Scientist: An exposed tryptophan on a strand marks this site on the bacterial transcription elongation factor GreA. The target sequence is: MAETVWLTEAGKTRLEDELQDLRTRRRPELHTRIQEATESGDISDNSEYEELKDEWASLEARIFELEQTLDRSAIIQREDGDDVVGLGSRVTLRSDDGEEETWVLVSPQEANSLDGTISTQSPVGQALVGCRAGDSATVRTPGGAMVYTVVAVA
The starting minibinder is: MLTEEEKRRIIAVLVAYYTGGAVMFRDRLEAELRALSDEELEEAYEQMKEDYPIEFKKYVRNAR

The predicted pose of the binder on its target:
Amino acid sequence: MAETVWLTEAGKTRLEDELQDLRTRRRPELHTRIQEATESGDISDNSEYEELKDEWASLEARIFELEQTLDRSAIIQREDGDDVVGLGSRVTLRSDDGEEETWVLVSPQEANSLDGTISTQSPVGQALVGCRAGDSATVRTPGGAMVYTVVAVA
Amino acid sequence: MLTEEEKRRIIAVLVAYYTGGAVMFRDRLEAELRALSDEELEEAYEQMKEDYPIEFKKYVRNAR
Repeated sequence: MAETVWLTEAGKTRLEDELQDLRTRRRPELHTRIQEATESGDISDNSEYEELKDEWASLEARIFELEQTLDRSAIIQREDGDDVVGLGSRVTLRSDDGEEETWVLVSPQEANSLDGTISTQSPVGQALVGCRAGDSATVRTPGGAMVYTVVAVA
Repeated sequence: MLTEEEKRRIIAVLVAYYTGGAVMFRDRLEAELRALSDEELEEAYEQMKEDYPIEFKKYVRNAR
């Protein structure tokens, strides 16, 4: 059974734009570069050709990944008055030195495409899921403990 | 034993992993990780790979 990938509207749009760019610009461009390298016929330039083949494989893998993610995607729906941190929550955190920042918890698939997002599968995200305003979350790292206080959940 | 480039990459991946991309503790965590020995850094890196193999691939891709 395929699991639904829950995305923000902004995140879904960014993934769709990336897929379109890969399909319509990057892939044809790379295909042309590979074709040109093959037509020059100089086997002594094999390292350039191998680099292009590696790029092609990475590009095709990314296209496939995006297609699978978007095929399974749905937009996150949040209920009014939801006060427990979960996927899609906007959380205001306070550090132990008093700084406050606001983040949105998102799926891992989206976290790399947005500033201001935290993956729910990161240690910080996992420590926050299930918290309410006033709760503290602690993340243990090799360098020590990072402690967050949840100030607000939206 | 680690080159400076290798150490920089390991630290960048660990910072991204533990903070989830958040800016808030980035500098503090980076400083704490730089204080670790090369052996401690390698151990933390390998532990991260064992604990979160899917998430690890994402952070390695983003750190290069």

Colleague: That is GreA's W103. Every structure and binding effect here comes from computational prediction, with nothing measured. Substitutions are always in the binder, which ends at residue 64, so higher numbers are GreA's.

Scientist: In the binder's second helix, R28 forms a salt bridge with D96 and E32 rests against G143. How does R28→I + E32→K compare with the starting design?

Colleague: Predicted affinity matches it closely, so the start remains the incumbent. I28 has no lasting partner, while K32 reaches G143 and M146. The salt bridge may be dispensable, or its loss offset.

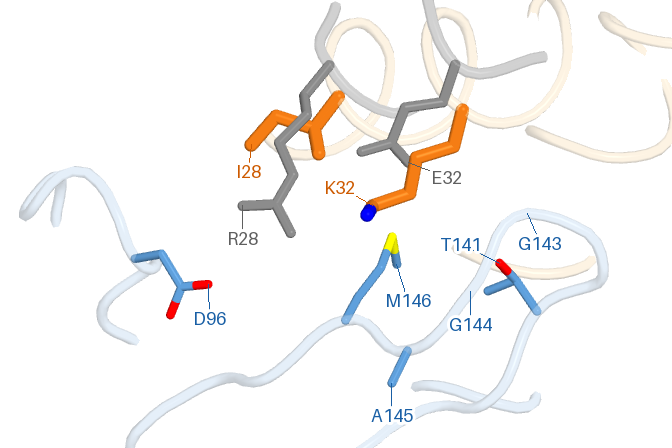
R28→I + E32→K near GreA's D96, G143 and M146, with old side chains gray, new ones orange and target residues blue. Throughout, dashed lines are the polar contacts of just the one model drawn; the text counts only contacts that most of the models share.

Scientist: In the loop after the first helix, A22 touches W103 and I118, and V23 touches W103. Does A22→L + V23→K strengthen binding?

Colleague: Yes, in the prediction, and both are kept. L22 extends to L93, E101, V124 and Y148, while K23's backbone hydrogen-bonds to E101. Leucine probably fills a largely hydrophobic patch better than alanine, though either substitution could contribute.

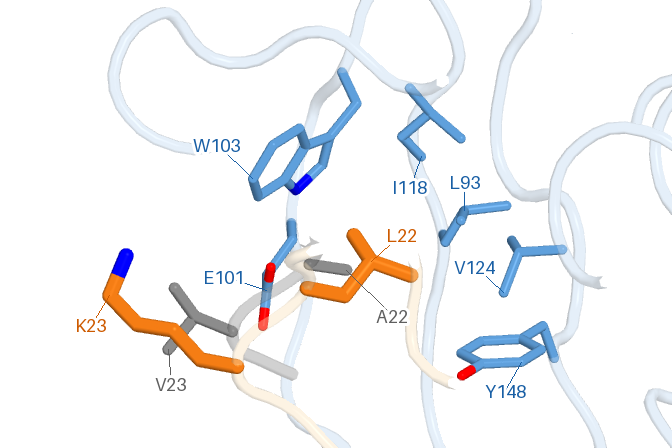
A22→L + V23→K beside L93, E101, W103 and I118.

Scientist: Besides those contacts of L22 and K23, E55 in the fourth helix hydrogen-bonds to S119 and S122. Up, down or flat for L22→P + K23→Q + E55→D?

Colleague: Predicted binding goes down. P22 retains only W103 and I118, Q23 loses the backbone bond, and D55 disengages. Proline and aspartate may simply lack the reach.

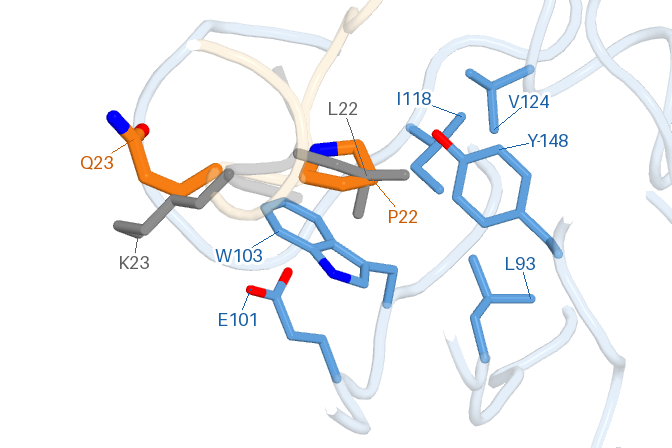
L22→P + K23→Q near E101, W103 and I118.

Scientist: T19, in the first helix, grazes V124, M146 and Y148, E55 bonds to those serines, and K57 pairs with GreA's E65. True or false: T19→F + E55→H + K57→R strengthens binding.

Colleague: False; modelled binding weakens. F19 settles against V124, V139, T141 and M146, but H55 trades its hydrogen bonds for contact with P108, and R57 loses the salt bridge. Those polar losses may outweigh the added packing.

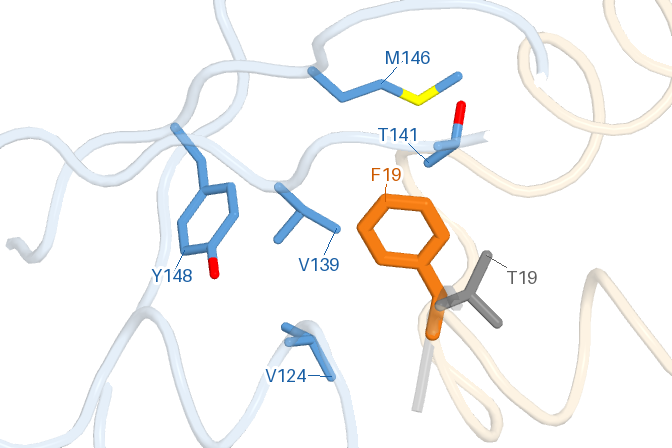
T19→F among V124, V139, T141 and M146.

Scientist: Loop residue F25 lies across S95, D96 and M146 through Y148, and E32 meets G143. True or false: F25→I + E32→R binds less tightly than the incumbent.

Colleague: True, as computed. I25 keeps only M146 and Y148, while R32 adds a bond to A145's backbone. Neighbouring L22 and M24 also lose contacts, so the cost may lie in how this particular loop settles.

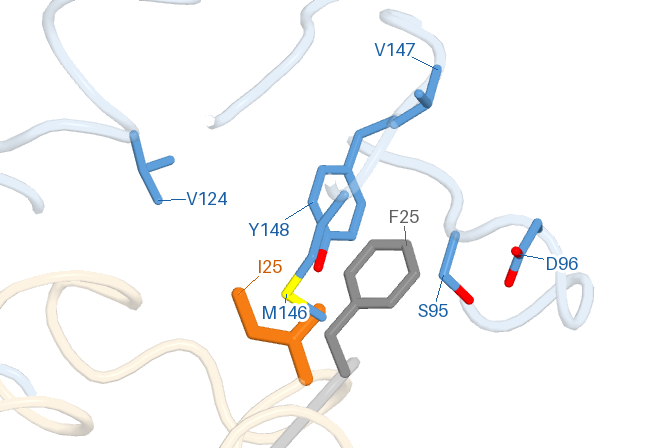
F25→I beside S95, M146 and Y148.

Scientist: R28 still pairs with D96, and E32 with G143. Does R28→K + E32→R bind more or less avidly?

Colleague: About equally, by prediction, so neither is adopted. K28 bridges both D96 and D97, and R32 bonds to A145's backbone, yet these additions bring no clear gain.

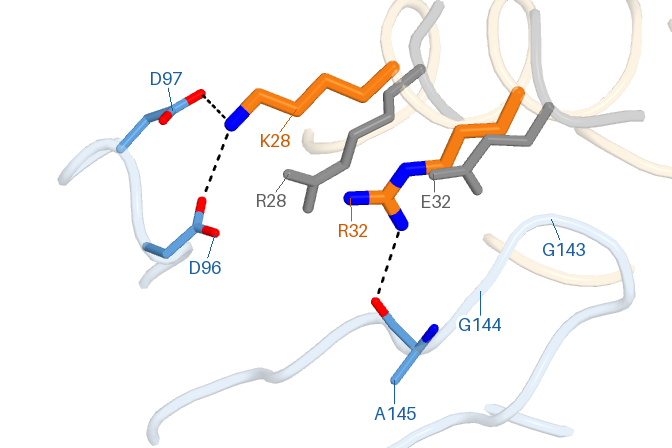
R28→K + E32→R near D96, D97, G143 and A145.

Scientist: Loop residue G20 skims T117, I118 and V124, E32 meets G143, and Y52 brushes Q121 and Q126. How does G20→W + E32→R + Y52→H compare?

Colleague: It is predicted to outperform the incumbent and replaces it. W20 lies against W103, A111, S113, I118, S119 and S122, and hydrogen-bonds to T117's backbone. R32 bonds to G143's backbone, while H52 stays peripheral. A large ring filling empty space is the likeliest explanation, though it is not isolated.

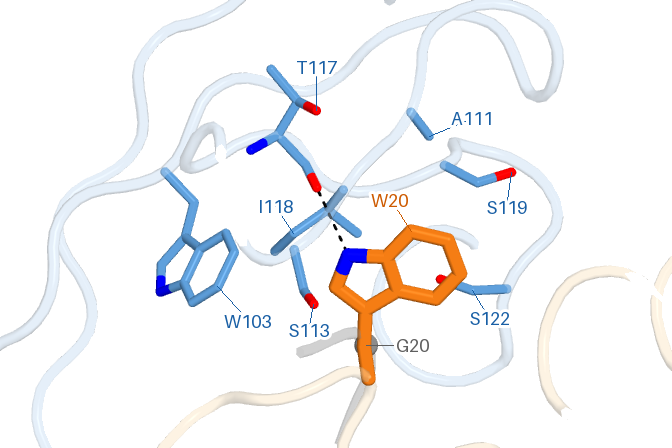
G20→W among W103, S113, T117 and I118.

Scientist: Loop residue M24 spans R94, S95, E100, E101 and Y148, R28 pairs with D96, and K58 bonds to the backbone at P108 and A111. Does M24→Y + R28→Y + K58→F strengthen binding?

Colleague: No, it is expected to weaken. Y24 shifts to S95 and D97, losing its backbone bond to E101, and the other rings make only glancing contact. Bulky aromatics seem poor replacements for these polar links.

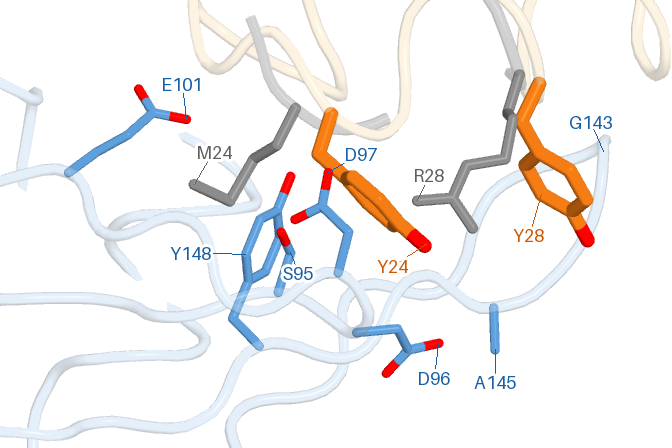
M24→Y + R28→Y near S95, D96, D97 and E101.

Scientist: W20 and L22 both lean on W103 and I118. Up, down or flat for W20→R + L22→H?

Colleague: Sharply down, in the model. R20 keeps only S113 and S122, while H22 moves toward S113 and T117. More polar side chains probably cover this hydrophobic surface poorly.

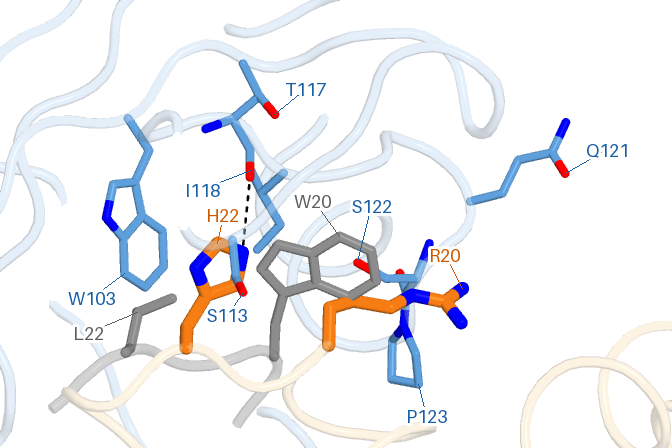
W20→R + L22→H around W103, S113 and I118.

Scientist: Loop residue G21 grazes W103 and S113, third-helix A44 touches P142, and fourth-helix Y59 touches S122. True or false: G21→E + A44→Y + Y59→T strengthens binding.

Colleague: False; predicted binding is far weaker, and the binder cannot be placed reliably. Glutamate might crowd the loop or repel GreA's nearby glutamates, but that is speculation.

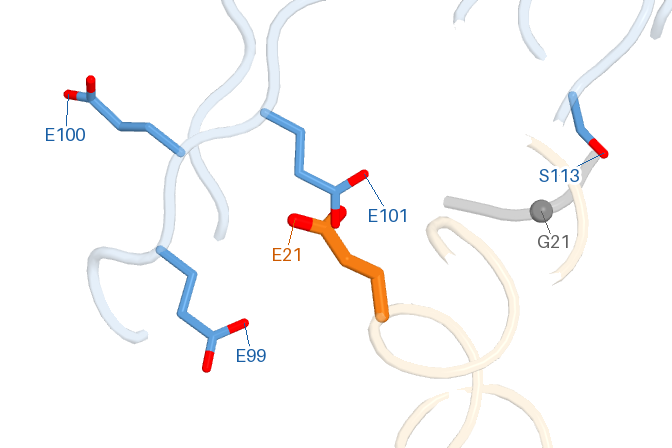
G21→E, overlaid on the earlier design's pose, near E99, E100, E101 and S113.

Scientist: First-helix Y17 rests on P123, W20 on the W103 patch and A44 on P142. True or false: Y17→L + W20→Y + A44→W binds less tightly.

Colleague: True, by a large predicted margin. L17 hardly reaches P123, and Y20 loses W103 and the T117 bond, although W44 adds T141. Smaller side chains at 17 and 20 plausibly leave gaps.

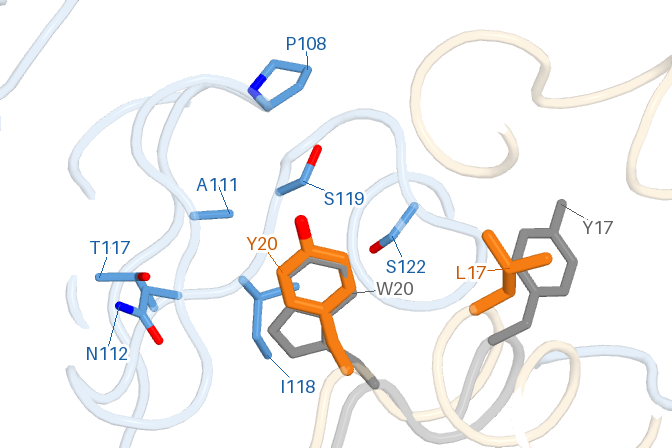
Y17→L + W20→Y near T117, I118 and S122.

Scientist: M24 lies along the strands around S95 and E101, and F25 spans S95 and M146 through Y148. Does M24→I + F25→I bind more or less avidly?

Colleague: More avidly, as modelled, so both carry forward. I24 keeps the E101 backbone bond and picks up L93 and E99, while I25 touches M146 and Y148. W20 and L22 also reach V124. Since I25 appeared in a weaker design earlier, its effect probably depends on its neighbours.

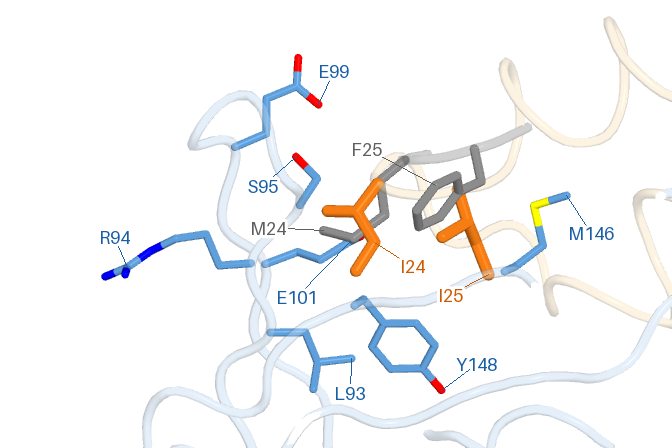
M24→I + F25→I beside L93, E101, M146 and Y148.

Scientist: K23 bonds to E101, L29 touches T141, G143 and M146, and R32 bonds to the backbone at G143 and A145. How does K23→M + L29→P + R32→E compare?

Colleague: It falls far short in predicted affinity, with no dependable binding arrangement. I suspect proline disrupts the second helix, since earlier designs tolerated E32.

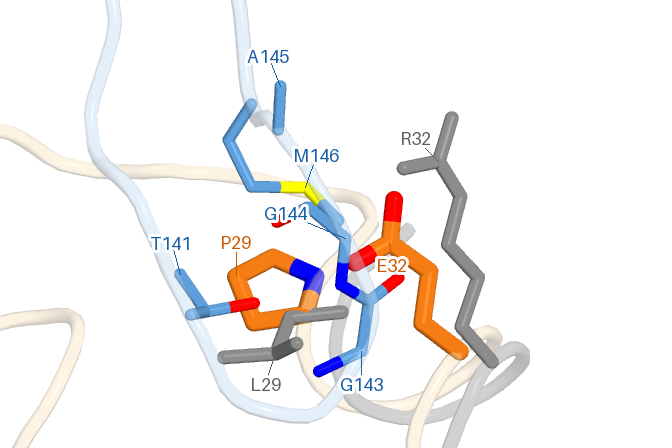
L29→P + R32→E, superimposed on the earlier design's pose, near T141, G143 and M146.

Scientist: R28 engages D96, M146 and V147, L29 sits against T141, G143 and M146, and L36 brushes P142. Does R28→W + L29→M + L36→I strengthen binding?

Colleague: No, computed binding is much weaker. W28 touches G144 and M146 but loses the polar bonds, M29 keeps only T141, and I36 meets P142. Looser packing at 29 may matter, as I28 lost the salt bridge without evident cost.

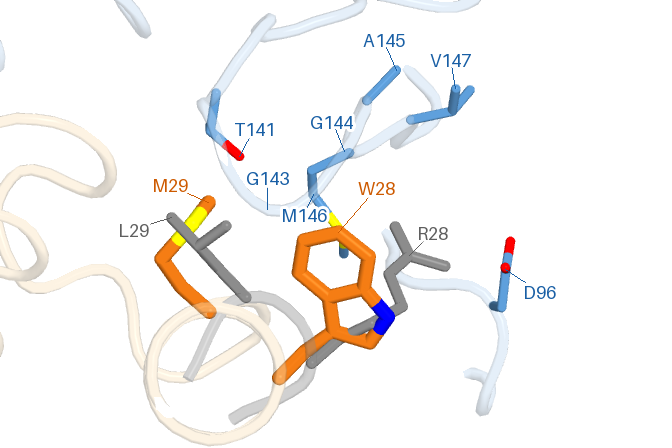
R28→W + L29→M near D96, T141 and M146.

Scientist: T19 grazes V124, R28 has those same partners, and third-helix E39 has none. Up, down or flat for T19→S + R28→K + E39→A?

Colleague: Up, by prediction, making this the incumbent. K28 bridges D96 and D97, and I24 gains a backbone bond to Y148, while S19 and A39 stay marginal. Lysine suits the acidic pair, but brought no gain in its earlier combination, so the cause is uncertain.

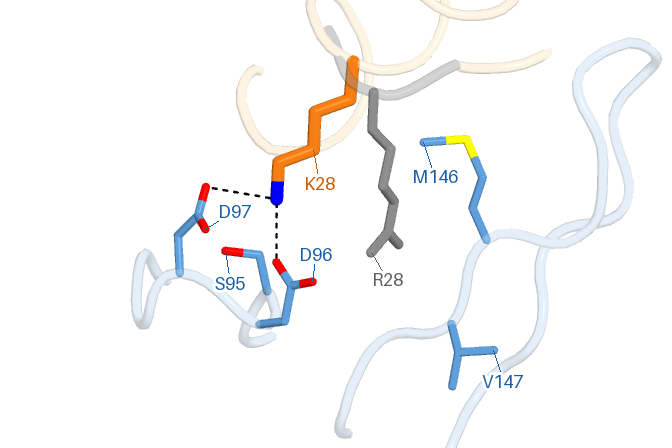
R28→K beside D96 and D97.

Scientist: I24 forms backbone bonds to E101 and Y148, and K28 pairs with both aspartates. True or false: I24→M + K28→R strengthens binding.

Colleague: False; expected binding is essentially unchanged, and the incumbent stays. M24 preserves both bonds, and R28 exchanges D97 for M146. Either pair apparently serves.

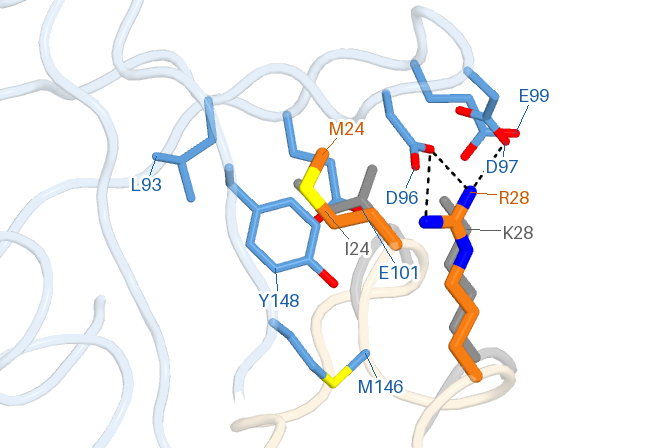
I24→M + K28→R near D96, D97, E101 and Y148.

Scientist: Which design is best overall?

Colleague: The one completed by T19→S + R28→K + E39→A, with a confidently modelled interface and predicted binding far stronger than the start's: MLTEEEKRRIIAVLVAYYSWGLKIIRDKLEARLRALSDAELEEAYEQMKEDHPIEFKKYVRNAR

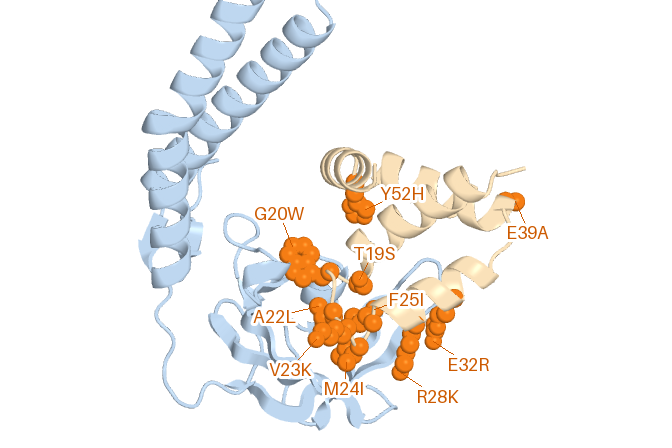
The final complex, with GreA pale blue, the binder pale orange and side chains differing from the start as orange spheres.

Scientist: So what does GreA want from a binder?

Colleague: The predictions favor a hydrophobic loop, with tryptophan at 20 and leucine at 22 against W103 and I118. Position 24 takes isoleucine or methionine, with backbone bonds to E101, shared with K23, and to Y148. Isoleucine at 25 can cover M146 and Y148. Lysine or arginine at 28 complements D96, and arginine at 32 reaches the backbone around G143. Y17, Y18, L29, L33 and A44 supply packing around P123, T141 and P142.

Although substitutions came in groups, the predictions argue against smaller or more polar residues at 20 and 22, aromatics at 24 and 28, proline at 22 or 29, and giving up E55's hydrogen bonds.